# Changing a nanobody against a DUF86 domain-containing protein

The target is a DUF86 domain-containing protein from Pseudanabaena sp. ABRG5-3.

Target sequence: MLTWKQMLQRQEQAQRFLVIGEVEVAFWYLWGILEAAMRRQAMQVTITIERFPANSLINHLYSQGELSIEHFDQVRVIQTIRDRLIHGYQLPNLEEPTKHLQVLINELIAMWKI

Starting nanobody, numbered sequentially along the chain: DVQLVESGGGLVNPGGSLRLSCAASGRTSSINVMGWFRQAPGKEREFVVAIFWSGRTKDAVSLEGRFTISRDNAKNTVYLQINSLRPEDTAVYYCASSSLSVTWGFIFEALFDYWGQGTLVTVSS

Structure prediction before any mutation:
């Protein structure tokens, strides 16, 4: 399981992908970081859902007060975009939600890092 | 399953106003969000304004409130009122719809399922 430090280091790589225009690669990299952060926080509040689908994880964190309503809405919007990519859609202007995902990850890690 | 048809584009003078229409047909009961995007020459398509099933609206902050969306439920039509037109508002305006239950988070182009062909608005310089 990734540490908070390793997640922050991997965010730097995702930013490098954005700078060179590899937007979809950056999105997938950042999505992986978001999921790792959520799983680490779930384990710290004694939720054993490491292998659960991301939607179950998101709902559990919200019900435990670990996500604000604003962050919950943002995570769900990003998950919707991820689901469309998995189903093979080519999504216009993916750079915009990818940059928002980076901000979201920074906010969550800042809240959850001990 | 949803078809969107824009109308009302044309040539206008700076400082003028214009009202665009977007008529929805097909599976309109599945629509939870309708919105407007625009694409200026040589630029990426950008969000303008949206209206949710609830009647709530969200607009792009950079447009300074000059763009207002309204809805006529009886006609399955949304309108875009554009006031204080500027030459930089010259663009093709697109209507879009989504069946997603989108909350008051961020509005991204990637969330919309159906798109119209667009209507051209030209503001003389």
């Amino acid at each position: 399981m990734l540490t908070w430090k390793q997640m922050l280091q991997r965010q730097e790589q995702a930013q490098r992908f954005l700078v060179i225009g590899e937007v979809e690669v950056a999105f997938w990299y950042l999505w992986g970081i978001l999921e790792a952060a959520m799983r680490r926080q779930a384990m710290q509040v004694t939720i054993t859902i490491e292998r659960f689908p991301a939607n179950s994880l998101i709902n559990h964190l919200y019900s435990q007060g670990e996500l604000s309503i604003e962050h919950f809405d943002q995570v769900r919007v990003i998950q919707t975009i991820r689901d469309r990519l998995i189903h093979g859609y080519q999504l216009p202007n993916l750079e915009e939600p990818t940059k928002h995902l980076q901000v979201l990850i920074n906010e969550l890690i800042a809240m959850w890092k001990i | 399953d949803v078809q969107l048809v824009e109308s009302g584009g044309g040539l206008v003078n700076p400082g003028g106003s214009l009202r665009l229409s977007c008529a929805a047909s097909g599976r309109t009961s599945s629509i939870n969000v309708m919105g407007w995007f625009r694409q200026a020459p040589g630029k990426e398509r950008e969000f303008v304004v949206a209206i949710f099933w609830s009647g709530r609206t969200k607009d792009a902050v950079s447009l300074e409130g000059r763009f207002t969306i309204s809805r006529d439920n009886a006609k399955n039509t949304v309108y875009l009122q554009i006031n204080s037109l500027r030459p930089e508002d010259t663009a093709v305006y697109y209507c879009a719809s989504s069946s997603l239950s989108v909350t008051w988070g961020f509005i991204f182009e990637a969330l919309f399922d159906y798109w119209g062909q667009g209507t051209l608005v030209t503001v003389s310089s």

All structures and outcomes here are computed, not measured, and reflect how a structure prediction model rates each design's interface.

1. The first design carries F106N+F108N in the nanobody's CDR3 loop. F106 rests against the target's Q74 and H100, while F108 lies among its V77, I81, E96, P97 and H100. The modelled interaction gets much weaker, and the starting nanobody remains the working design. No reliable pose emerges, probably because small polar side chains cannot cover this largely nonpolar patch.

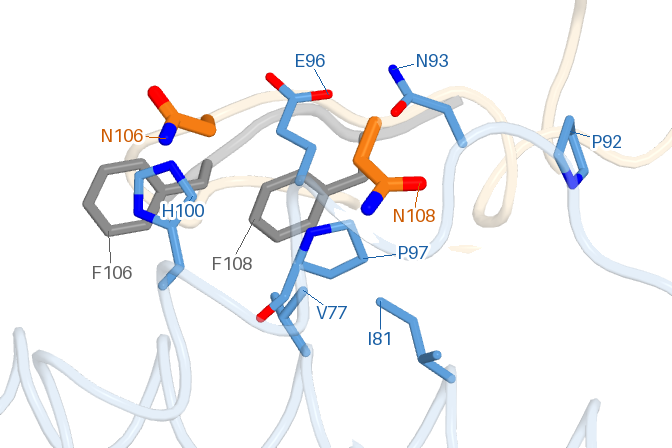
F106N+F108N laid onto the earlier pose, with old side chains gray, new ones orange and target residues, including V77, I81 and H100, blue. These views use one predicted model apiece and draw its polar contacts as dashes; the text counts only contacts that most of the models share.

2. F108P+E109R replaces the same F108 ring and the neighboring glutamate, which touches the target's P92. The pair greatly weakens the modelled interaction and is dropped. The binder's position becomes uncertain. Proline offers less surface and constrains the backbone, while arginine reverses a charge, so either could be responsible.

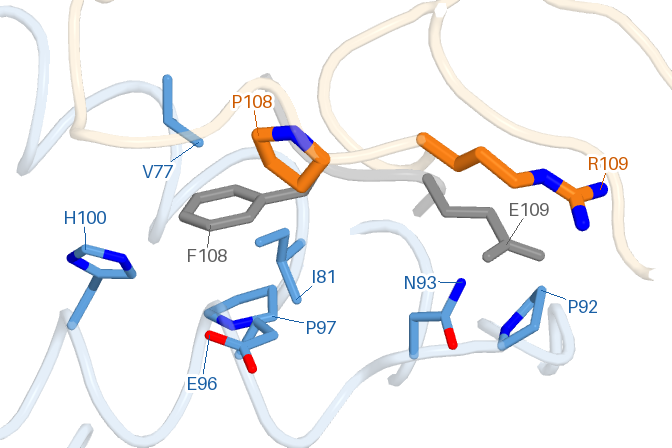
F108P+E109R with target residues V77, I81, P92 and E96.

3. L100A+F108I alters the leucine lying against the target's T80, together with F108 in its nonpolar patch. The modelled interaction weakens, so the working design stands. The new contacts cannot be placed reliably. Both replacements are nonpolar but smaller, suggesting that size or shape matters as well as hydrophobicity.

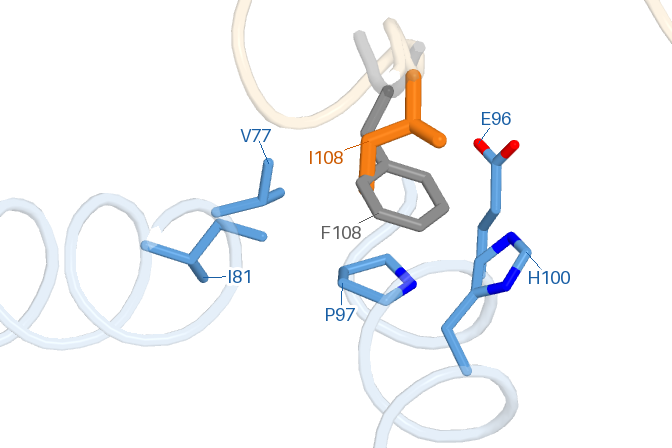
F108I with target residues V77, I81, P97 and H100.

4. In E109N+F112M, the original glutamate touches the target's P92 and the phenylalanine only grazes its R84. The result is a much weaker modelled interaction, and neither change is kept. No dependable pose is found, and such modest original contacts do not explain so large a loss.

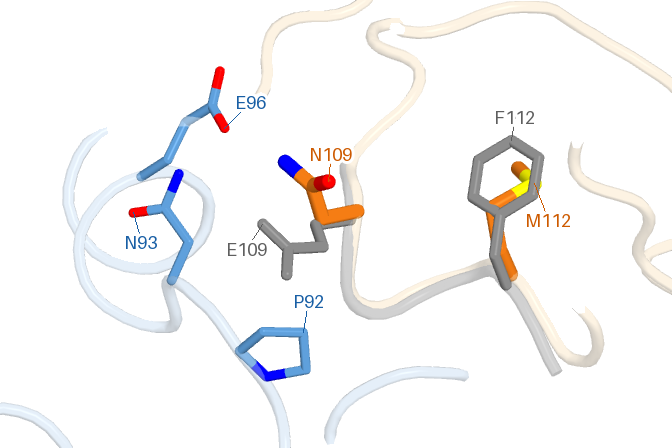
E109N+F112M with target residues P92, N93 and E96.

5. L100Y+L111I changes two CDR3 leucines. Both touch the target's T80, and L111 also reaches its I81. The modelled interaction gets weaker, and the pair is set aside. The binding geometry is uncertain, but a bulky tyrosine or an isoleucine branching near the backbone may fit this helix surface less well.

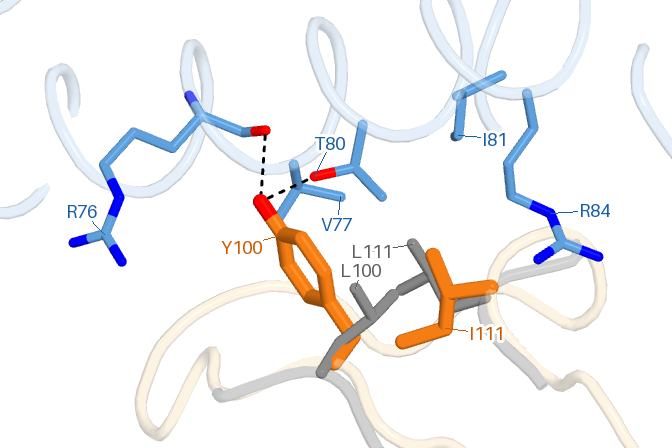
L100Y+L111I with target residues T80, I81 and R84.

6. V102I+F106T enlarges a valine with no consistent target contact and replaces the ring beside the target's Q74 and H100. The modelled interaction gets stronger, and this becomes the working design. I102 still makes no lasting contact, and T106 only brushes the target's V77 and H100, but the binder's W104 now meets the target's D73 and R76. The loop may settle differently with a smaller residue at 106, although neither change is tested alone.

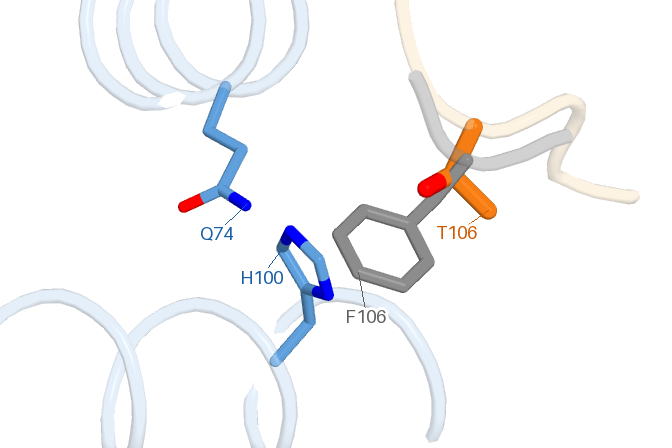
F106T with target residues Q74 and H100.

7. Next comes L100I+E109D. L100 touches the target's T80. E109 now lies against the target's P92 and N93, hydrogen-bonds to N93 and sits near the like-charged E96. A weaker modelled interaction follows, and both changes are discarded. I100 reaches the target's T80 and R84, and the binder's A110 and L111 gain contacts with I81 and T80, respectively. However, the shorter D109 loses the hydrogen bond while staying near E96, which may outweigh those gains.

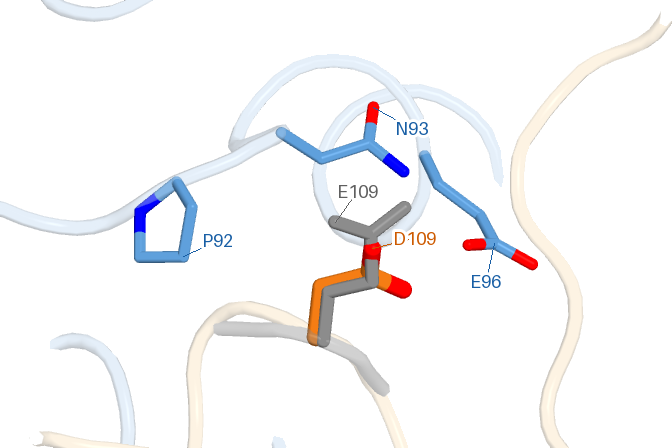
E109D with target residues P92, N93 and E96.

8. T106D+E109R replaces the threonine that skims the target's V77 and H100, and the glutamate bonded to its N93. The modelled interaction becomes far weaker, leaving the working design as it was. No trustworthy pose results. Arginine might be expected to suit the target's E96, but any benefit could be offset by losing the N93 bond or placing a charge near V77.

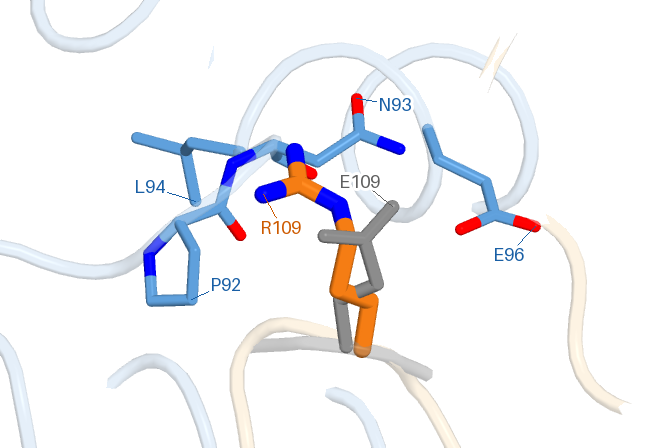
E109R laid onto the earlier pose, with target residues P92, N93 and E96.

9. F108M+L111M introduces two methionines. F108 still spans the target's V77, I81, E96, P97 and H100, while L111 touches I81 and makes a backbone hydrogen bond to the target's R84. The modelled interaction weakens sharply, and the pair is rejected. The model cannot settle on a pose. Flexible methionines may fill the space less well than a flat ring and a branched leucine.

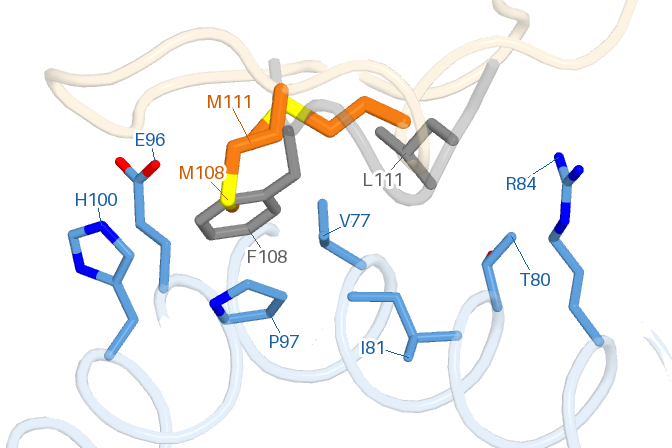
F108M+L111M with target residues V77, I81, R84 and H100.

10. S99D+W104G changes a CDR3 serine with no regular target contact and removes the tryptophan side chain lying against the target's D73 and R76. This strengthens the modelled interaction, and both changes enter the working design. D99 makes no lasting contact, and G104 just brushes the target's D73 and V77. T106 gains backbone and side-chain hydrogen bonds to the target's Q74, and F108 reaches its I78, though E109 no longer rests against N93. Glycine may let the loop seat more closely, but a contribution from D99 cannot be excluded.

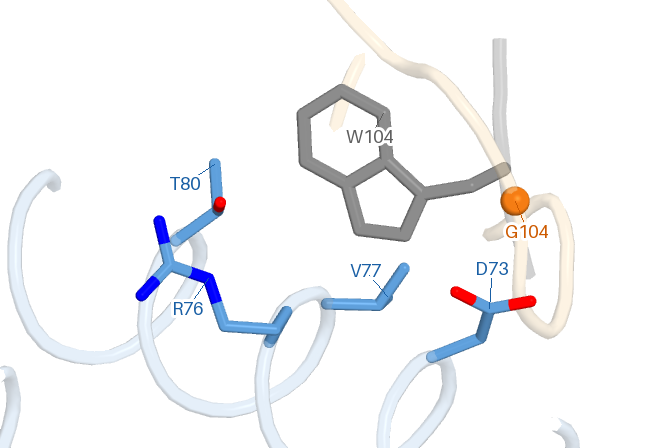
W104G with target residues D73, R76 and V77.

11. F108L+L111S shrinks two nonpolar residues. F108 contacts the target's V77, I78, E96, P97 and H100, and L111 contacts its V77 and I81. The modelled interaction is much weaker, so neither change stays. With no reliable pose to inspect, the likeliest reason is lost cover over the target's hydrophobic side chains.

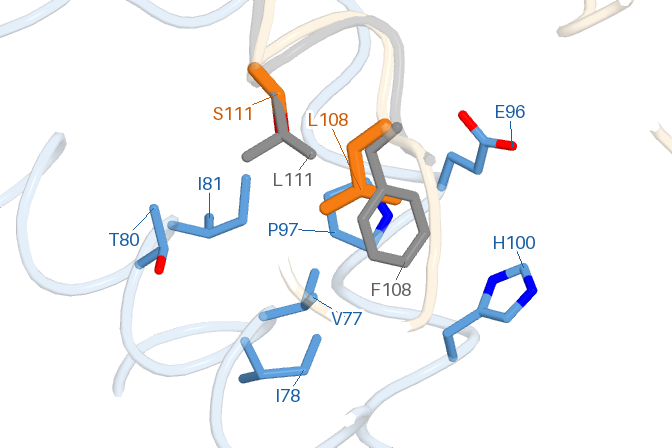
F108L+L111S laid onto the earlier pose, with target residues V77, I78, I81 and H100.

12. G104P+D113E replaces the glycine grazing the target's D73 and V77 and lengthens the CDR3 aspartate that forms a salt bridge with its R84. The modelled interaction gets far weaker, and the working design is retained. E113 merely brushes R84, and P104 brushes D73. E109 regains contact with the target's N93, but T106 loses its bonds to Q74 and F108 leaves I78. Proline may distort the loop, and keeping the charge at 113 appears insufficient to keep the salt bridge.

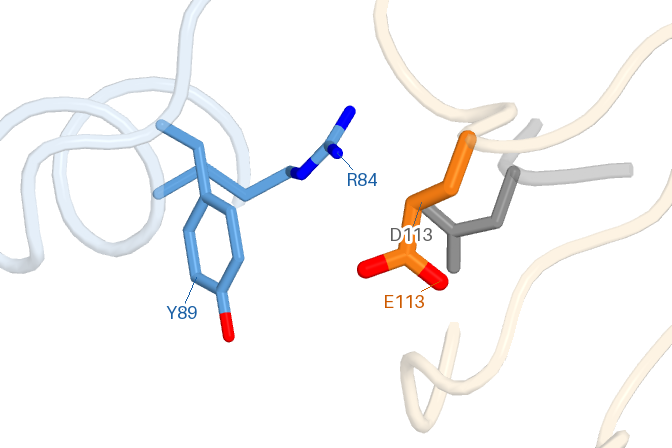
D113E with target residues R84 and Y89.

13. A110L+D113E alters two partners of the target's R84: D113 forms the salt bridge, and A110 makes a backbone hydrogen bond while also touching the target's L91. The pair is dropped after greatly weakening the modelled interaction. The pose is unresolved. Leucine may crowd this spot, although D113E could account for the loss by itself.

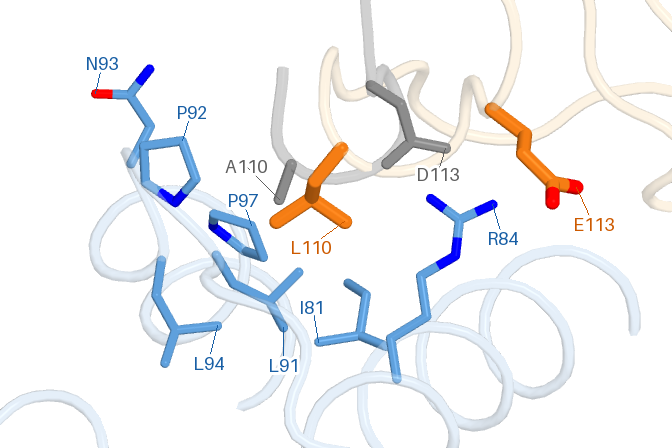
A110L+D113E with target residues I81, R84 and L91.

14. F52Y+I102V adds a hydroxyl in CDR2 and restores the original valine in CDR3. Neither F52 nor I102 touches the target consistently. The modelled interaction grows stronger, giving a new working design. Y52 has no lasting contact either, but V102 now nestles against the target's D73, R76 and V77. Valine made no such contacts in the starting nanobody, so it may be using room vacated by W104. An indirect effect of Y52 remains possible.

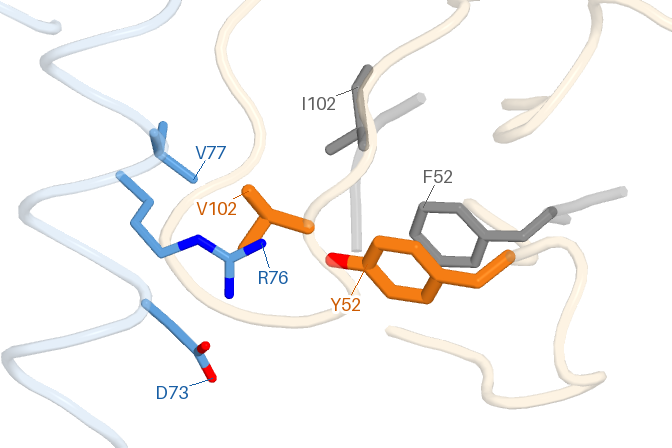
F52Y+I102V with target residues D73, R76 and V77.

15. S101D+V102L changes a serine that skims the target's R76 and the valine against its D73, R76 and V77. The modelled interaction weakens greatly, and neither is adopted. Both new residues lack consistent contacts, so D101 forms no salt bridge with R76. T106 also loses its hold on the target's Q74 and H100. Leucine, like isoleucine, may be too large here, or the added charge may displace the loop.

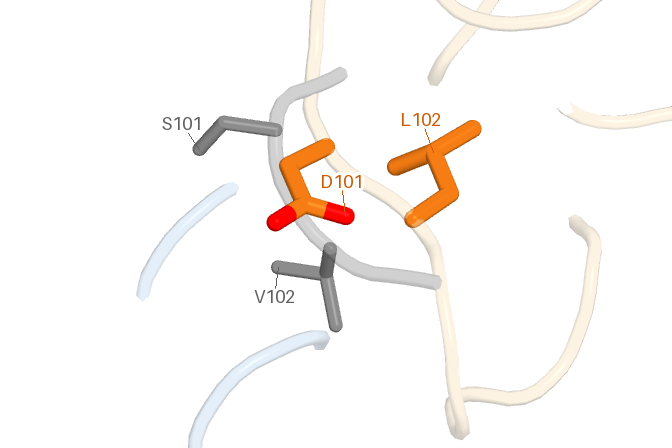
S101D+V102L with the earlier binder laid onto the new pose and no target residue close enough to draw.

16. G105L+T106S replaces a glycine lightly touching the target's D73, Q74 and V77, and the threonine that bonds to its Q74 and rests against its H100. The modelled interaction is far weaker, and the working design stays unchanged. L105 gains a backbone hydrogen bond to D73 and contact with V77, but S106 only grazes those two residues. V102 loses D73 and V77, and F108 loses the target's I81. Added bulk or the missing threonine methyl probably shifts the loop.

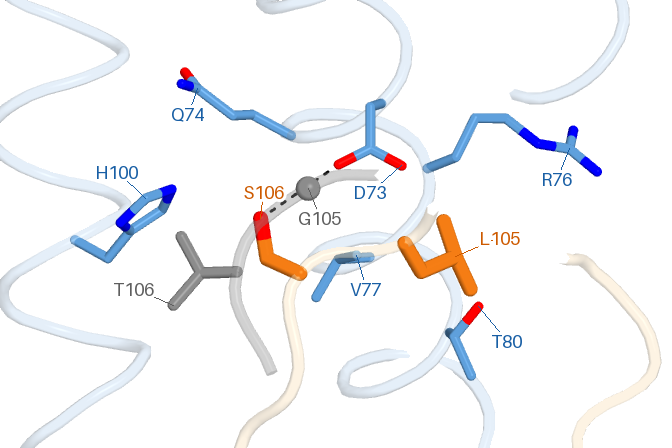
G105L+T106S with target residues D73, Q74, V77 and H100.

The best design overall is design 14, which differs from the start by F52Y+S99D+W104G+F106T. Its modelled interaction is much stronger than the starting nanobody's, and its interface is predicted with confidence.

Final sequence: DVQLVESGGGLVNPGGSLRLSCAASGRTSSINVMGWFRQAPGKEREFVVAIYWSGRTKDAVSLEGRFTISRDNAKNTVYLQINSLRPEDTAVYYCASSDLSVTGGTIFEALFDYWGQGTLVTVSS

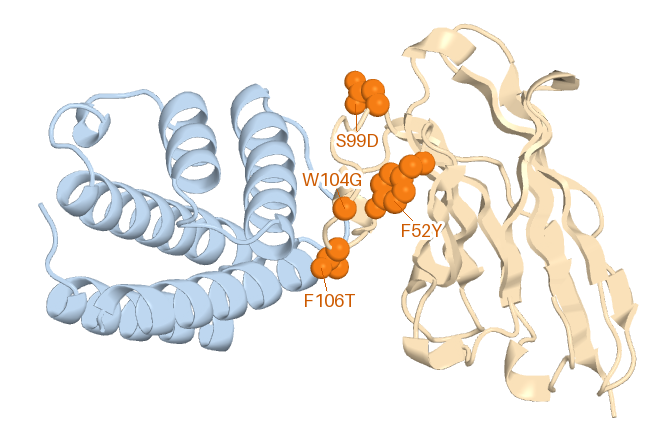
The final complex, with the target pale blue, the binder pale orange and side chains that differ from the start as orange spheres.

For this target, the predictions favor a CDR3 loop that covers a nonpolar helical patch and makes polar contacts at its edges. Binder F108 supplies an aromatic ring against the target's V77, I81, E96, P97 and H100. Leucines at 100 and 111 cover the target's T80, with L111 also reaching V77 and I81. At one edge, the short acidic D113 and the small A110 engage the target's R84, while E109 lies against its P92. At the other, T106 hydrogen-bonds to the target's Q74 and the compact V102 fits against its D73, R76 and V77, with glycines at binder positions 104 and 105 apparently leaving room.

The predictions disfavor replacing F108, E109 or either leucine, lengthening D113, and adding bulk at 104, 105 or 110, or at 102 once 104 is glycine. Even conservative substitutions often accompany a weaker modelled interaction. Because every design changes two residues at once, these preferences for individual positions remain inferences.